Side-chain swaps in a minibinder for a Nudix hydrolase domain

The starting design is a 66-residue minibinder that rests its second and third helices against a Nudix hydrolase domain-containing protein from Phycisphaerales.

Target sequence: MPKAAPKDIEFIARGLATNRSRLLVCRNRKHGYCYLPGGHIDPGERAAEALAREFLEETGLTIAVGPFLLASENIFAQRNKPKHEFTALFHVEHADGPWPDPVPSLEDKLAFEWIELAALPESGLLPPTTLAWLMAGGPDQPTNSHEATWISDRQND

Starting design: MTYKEKYIEEIKKLGKELGLTVKQTDQLIRMLSIFSVGINEQSDDAEKDYKIIFEGIQKHAKRLKQ

Predicted structure:
Amino acid sequence: MPKAAPKDIEFIARGLATNRSRLLVCRNRKHGYCYLPGGHIDPGERAAEALAREFLEETGLTIAVGPFLLASENIFAQRNKPKHEFTALFHVEHADGPWPDPVPSLEDKLAFEWIELAALPESGLLPPTTLAWLMAGGPDQPTNSHEATWISDRQND
Amino acid sequence: MTYKEKYIEEIKKLGKELGLTVKQTDQLIRMLSIFSVGINEQSDDAEKDYKIIFEGIQKHAKRLKQ
């Protein structure tokens, strides 16, 4: 039977927060997967506003949203449900001084963790295309580029 | 010369020391850029922050050769 098309295109803002050699990730406590903090962009909301709102809601922290880094598109199936996601990735900084360690979580299902740069290859950070971008792990990616990256991926074409 | 430029040169030296390809060395330079985006070069802590990032990159690079 043909696979159903996604019902929606989901628009997401995510933040890349670094503290020296460490990267902030959000980890799902139940399933163990991790991803960059952020969430859905509400209608009428700018991506940077959504990112700041989601950070505040999830951690209680106020961020300054910095430069745009990456746009990614991921089309995939999650437990037989088709998904189509657009993600805007921004660099973020803690607005009120140094990052706390640990970053607090206001949501019981989530933990926020600092992952060492050297541990990223084993982190399982989702989506895999974002991890590859962080590692510059695609063999054909340009070096020393200052242009924002566009990544588009569709699983199992 | 900025601290970023200094540590780019240190990464090139590291790549030669470890026998990394040009591509691998460029990947390490990209990692420096990503992890240093928020550093103010004029801050009192800038050099320390870059050094710590470089040390993380060095640890990562040594694992590529294992």

On binder helix 2, Q27, R30, M31 and I34 lie along a largely nonpolar stretch of the target around L134, M135 and A136. Binder F35 nestles among target T18, S21, R22, L23, L117 and L120, while binder V37 meets target P67 and H91. Helix 3 covers target R20, L117 and A118, with salt bridges from binder D49 to target R20 and from binder R63 to target E122.

All structures and outcomes here are predicted by a model, and none comes from an experiment. Every swap is in the binder, and each variant is built from and compared with the best design so far.

1. What does G56Q do on helix 3? Prediction: The variant is expected to be a stronger binder. Glycine only grazes the target, whereas glutamine reaches target S21, E116 and L117 and hydrogen-bonds to the backbone of A118. Binder I53 also gains contact with target S21. The amide probably helps by filling a gap with a polar group that suits its surroundings. G56Q is carried forward.

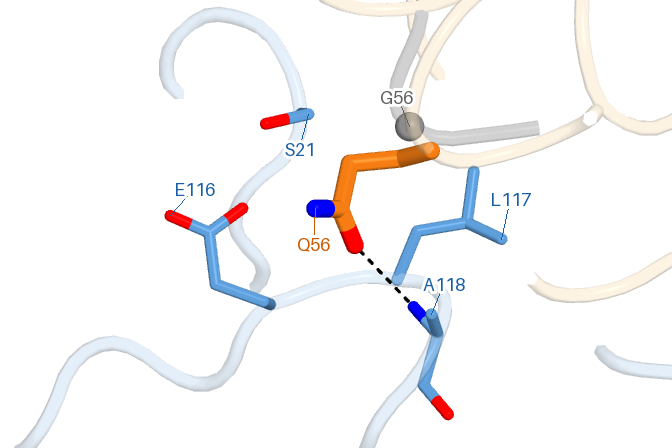
G56Q beside target S21, E116, L117 and A118, with the old side chain gray, the new one orange and target residues blue. Throughout, dashed lines are the polar contacts of just the one model drawn; the text follows the consensus of the predictions, so the two can differ.

2. How does I34H fare on helix 2? Prediction: The modelled interface deteriorates sharply. Isoleucine sits against target L134 and G137, but with histidine the binder cannot be placed reliably. A polar ring may fit poorly where a branched hydrocarbon meets a leucine. I34 stays.

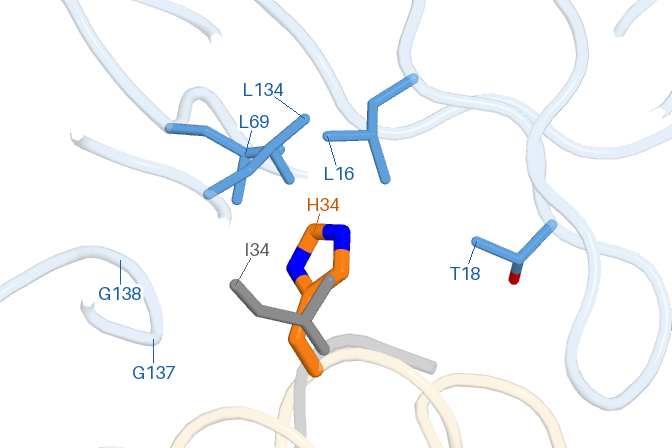
I34H overlaid on the earlier pose, near target L16, L134 and G137.

3. What follows from F35R together with R63D? Prediction: The pair is strongly deleterious and is dropped. No dependable pose emerges. One swap puts a charge in the aromatic ring's place between target L23 and L117. The other replaces the partner of target E122 with a like charge. Either could be responsible.

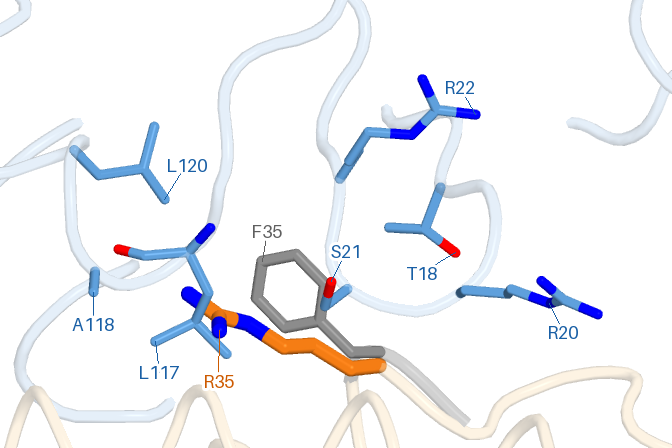
F35R overlaid on the earlier pose, among target T18, S21, R22 and L117.

4. What about R30I on helix 2? Prediction: A much weaker binder is expected. Arginine hydrogen-bonds to the backbone of target A136 and lies along G137 and D140 in the adjoining loop. Isoleucine cannot offer such a bond, which may be why the variant finds no convincing position. R30 stays.

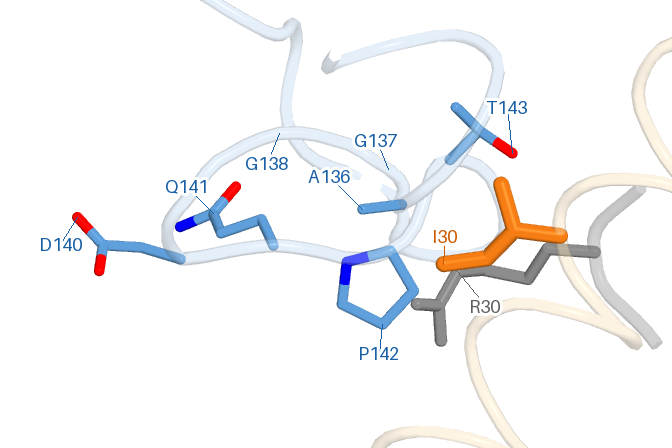
R30I near target A136, G137 and D140.

5. How does the design respond to D49Y on helix 3? Prediction: The swap is highly deleterious and is set aside. Aspartate forms a salt bridge with R20 on a target loop, and with tyrosine the binding arrangement becomes uncertain. A large neutral ring is probably a poor substitute for that charge pairing.

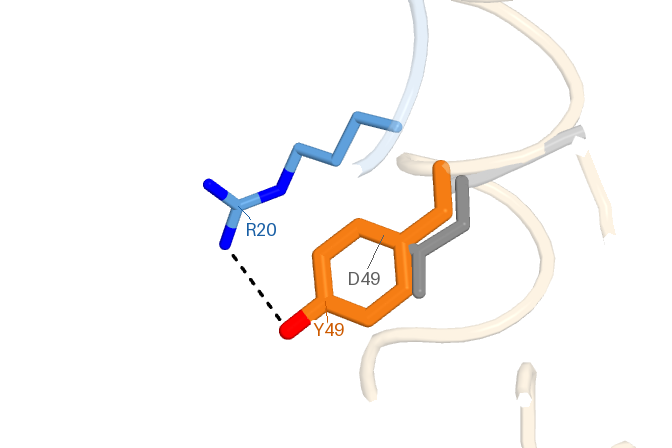
D49Y beside target R20.

6. What happens when Q27D accompanies D49Y? Prediction: The variant is expected to bind far more weakly, and neither swap is kept. Binder Q27, on helix 2, touches target A136 beforehand, but the variant has no reliable pose to inspect. D49Y is already very damaging alone, so we learn only that Q27D does not rescue it.

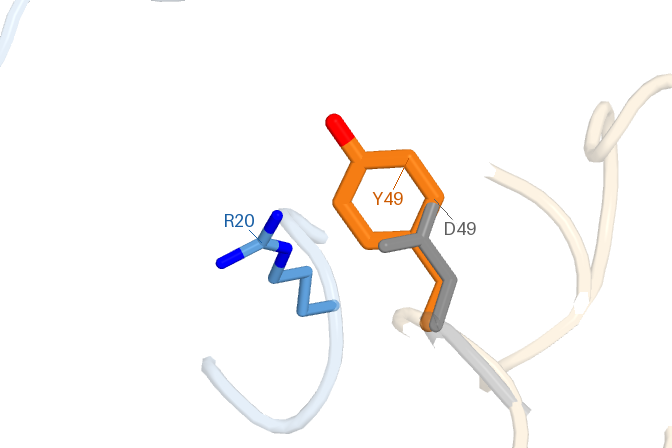
D49Y overlaid on the earlier pose, beside target R20.

7. Where do V37L and I53V leave the design? Prediction: Together they are neutral, and are not carried forward. Leucine keeps the contact with target H91 and adds L69, while the smaller valine still meets target R20 and S21. Elsewhere, binder K23 gains a salt bridge to target D140, and binder I34 loses target L134. These modest shifts may offset one another.

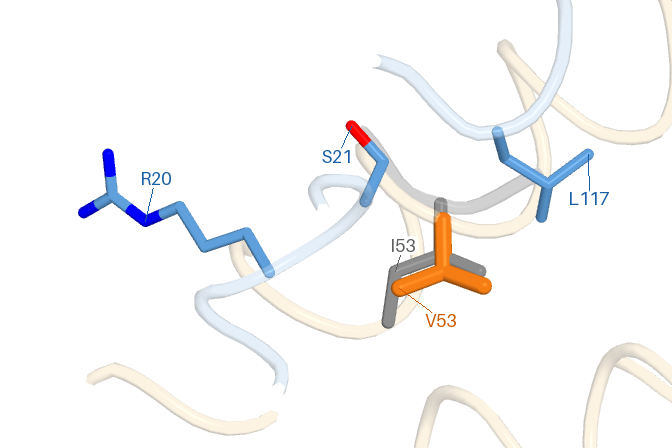
I53V near target R20, S21 and L117.

8. What comes of D26N with V37R, both on helix 2? Prediction: The modelled interface improves, and both swaps join the best design so far. Position 26 goes from no lasting contact to brushing target T143. Arginine extends over target P67 as well as H91, where valine reaches only H91. The longer side chain may cover these strand residues better, and both swaps make the binder less negative, but their contributions cannot be separated.

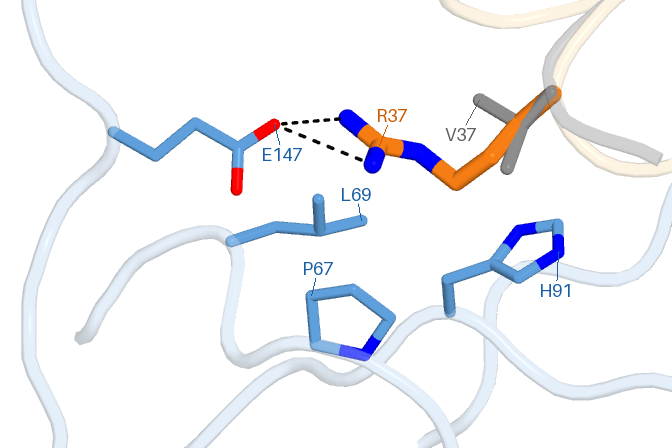
V37R near target P67, L69, H91 and E147.

9. What is the effect of H60T on helix 3? Prediction: The variant is expected to be a weaker binder. Histidine rests against target M135, while threonine only skims L117, A118 and M135. Binder Q27 and R30 gain hydrogen bonds to the target backbone, but binder I34 loses target G137 and binder I57 loses target L117. Threonine seems too short to maintain the fit, so H60 stays.

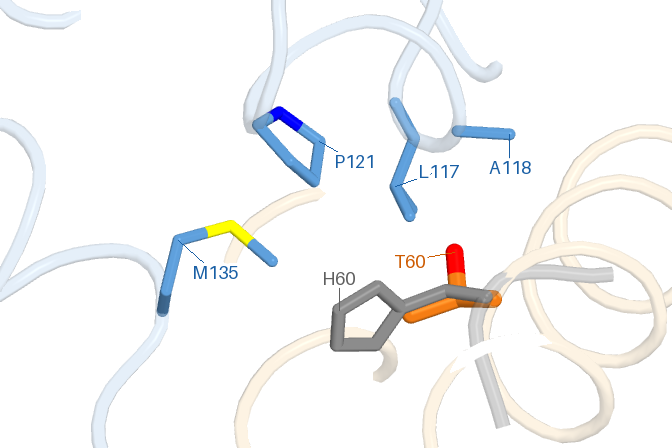
H60T near target L117, A118 and M135.

10. How does M31L play out on helix 2? Prediction: The swap is beneficial and enters the best design so far. Methionine touches target L117 and M135, whereas leucine keeps only M135, so the contacts do not explain the gain. Possibly a less flexible side chain that favors helices settles more readily on this nonpolar patch.

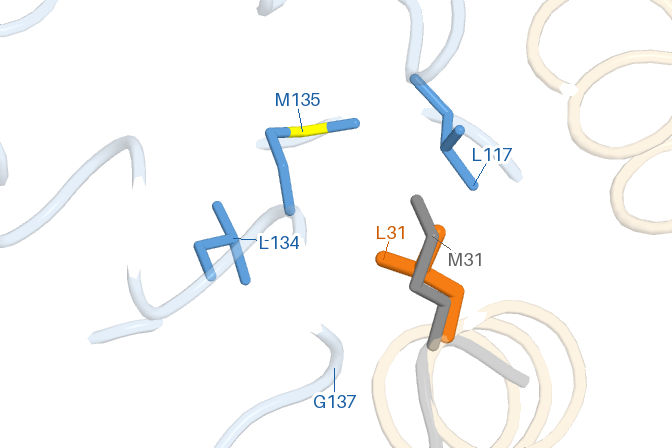
M31L near target L117, L134 and M135.

11. What does R30N do? Prediction: The modelled interface is essentially unchanged, and R30 is retained. Asparagine still lies against target G137 and D140, and hydrogen-bonds to the backbone of D140 in place of A136. Taken with R30I, this suggests that the position needs a polar group able to bond to the target backbone, with positive charge optional.

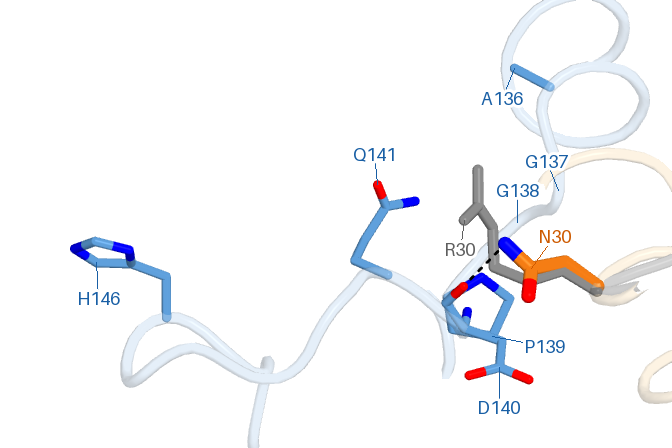
R30N near target A136, G137 and D140.

12. How does Q56I compare? Prediction: It is expected to bind much more weakly. Glutamine touches target S21 and E116 and bonds to the backbone of A118, while the isoleucine variant cannot be positioned with confidence. Glycine lacks that bond too and still docks, so nonpolar bulk branching close to the helix may be the larger problem. Q56 stays.

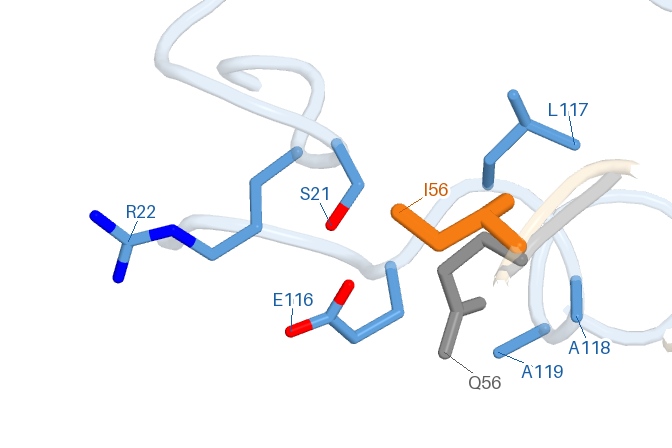
Q56I overlaid on the earlier pose, near target S21, E116 and A118.

13. What happens with L31F? Prediction: The modelled interface deteriorates severely, and L31 remains. Phenylalanine adds target L117 to leucine's contact with M135, but binder H60 loses its own hold on target M135. The rigid ring may crowd a patch that the two binder residues share. Touching more of the target need not mean fitting it better.

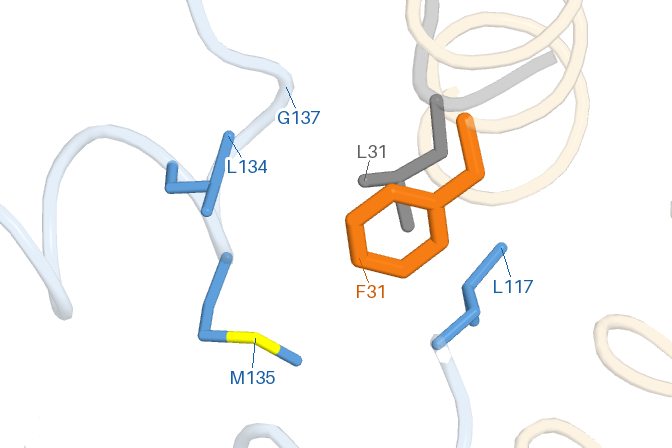
L31F near target L117, L134 and M135.

14. And S33E, on helix 2? Prediction: The swap is neutral and is not adopted. Neither serine nor glutamate makes a persistent contact with the target, which probably explains why the added charge matters so little.

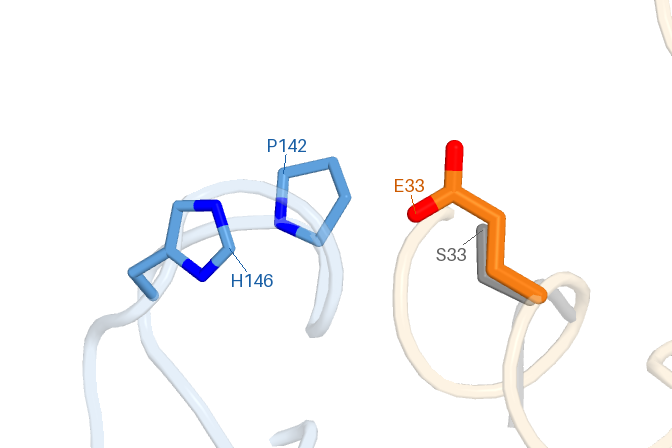
S33E with target P142 and H146.

15. What do I34S and K48R do together? Prediction: A weaker binder is expected, so both are left out. Serine gives up isoleucine's contact with target L134 and makes hydrogen bonds to target G137 and D140, while binder R30, L31 and S33 pick up contacts. On helix 3, position 48 keeps a positive charge near target R20 either way. The new polar bonds may not repay the lost hydrophobic packing, though neither swap is tested alone.

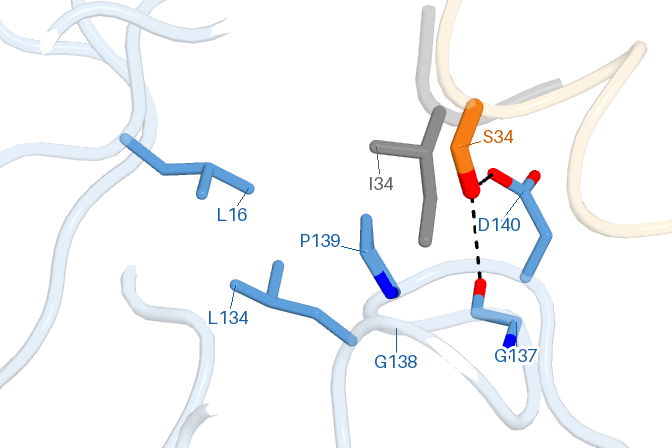
I34S near target L134, G137 and D140.

16. What is the result of Q56Y? Prediction: It is strongly deleterious, and Q56 is kept. Tyrosine leans on target L117 and A118, giving up glutamine's backbone hydrogen bond and its contacts with target S21 and E116. Despite small gains elsewhere, binder F35 loses target L23, and binder I52 and I53 both lose target R20. The ring appears to push the binder out of its seat.

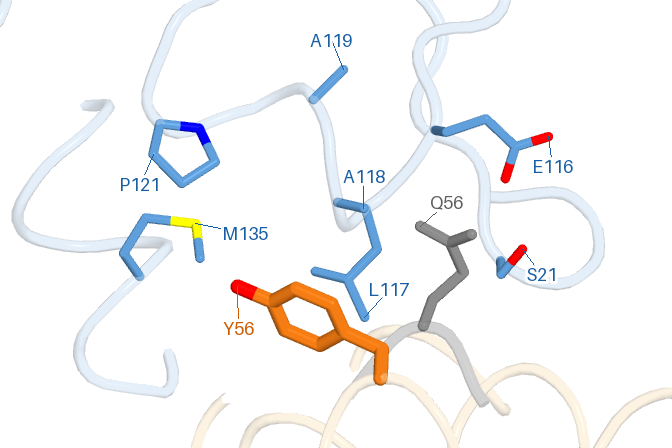
Q56Y near target S21, E116, L117 and A118.

17. What does I53W bring to helix 3? Prediction: The modelled interface deteriorates greatly. Isoleucine lies against target R20 and S21, and no trustworthy pose is found with tryptophan. Since valine is tolerated in the paired variant, there is probably too little room beside this loop for a double ring. I53 stays.

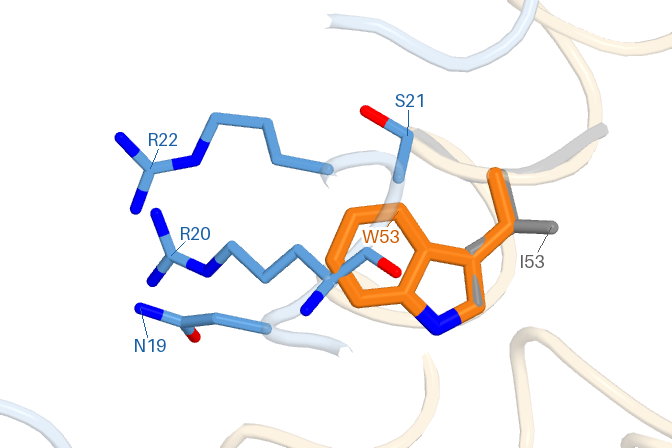
I53W overlaid on the earlier pose, near target R20 and S21.

18. How does F35D fare? Prediction: The variant is expected to be a far weaker binder. Phenylalanine fills the space among target T18, S21, R22, L23 and L117, and with aspartate the binder has no well-defined placement. A short, charged side chain would likely leave that space unfilled and be costly to bury. F35 is retained.

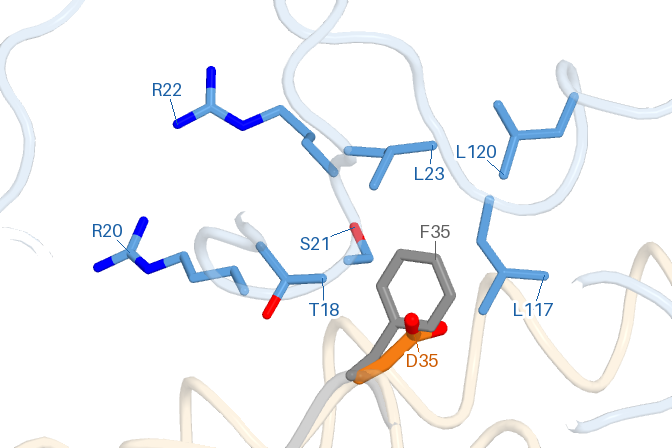
F35D overlaid on the earlier pose, among target T18, R22, L23 and L117.

19. What changes with R63N on helix 3? Prediction: The swap is neutral, and R63 stays. The salt bridge to target E122 disappears and asparagine only grazes target A118, so that bridge seems to add little. This points toward F35R as the trouble in variant 3, although aspartate at position 63 is never tested alone.

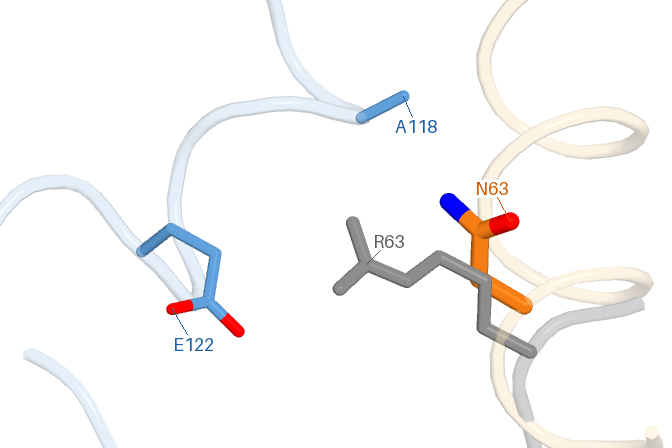
R63N near target A118 and E122.

The best design overall is variant 10, which carries D26N, M31L, V37R and G56Q. Its modelled interface is confident, and it is expected to be a much stronger binder than the starting design.

Final design: MTYKEKYIEEIKKLGKELGLTVKQTNQLIRLLSIFSRGINEQSDDAEKDYKIIFEQIQKHAKRLKQ

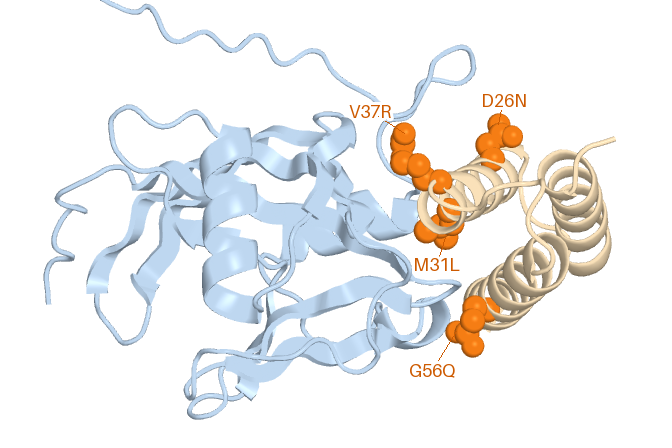
The final complex, with the target pale blue, the binder pale orange and the side chains that differ from the start as orange spheres.

What does this target want from a binder? The predictions favor a closely fitted hydrophobic center, with binder F35 between target L23 and L117, binder I34 against target L134, and binder L31 and H60 sharing target M135. Around it, they favor glutamine at 56 and arginine or asparagine at 30 to bond with the target backbone. Target R20 is best met by aspartate at 49 and a modest aliphatic side chain at 53. Arginine at 37 and asparagine at 26 are favored as a pair, while positions 33 and 63 show some freedom.

The predictions argue against large rings at 31, 49, 53 and 56, isoleucine at 30 or 56, a polar residue at 34, a charge at 35 and shortening H60 to threonine.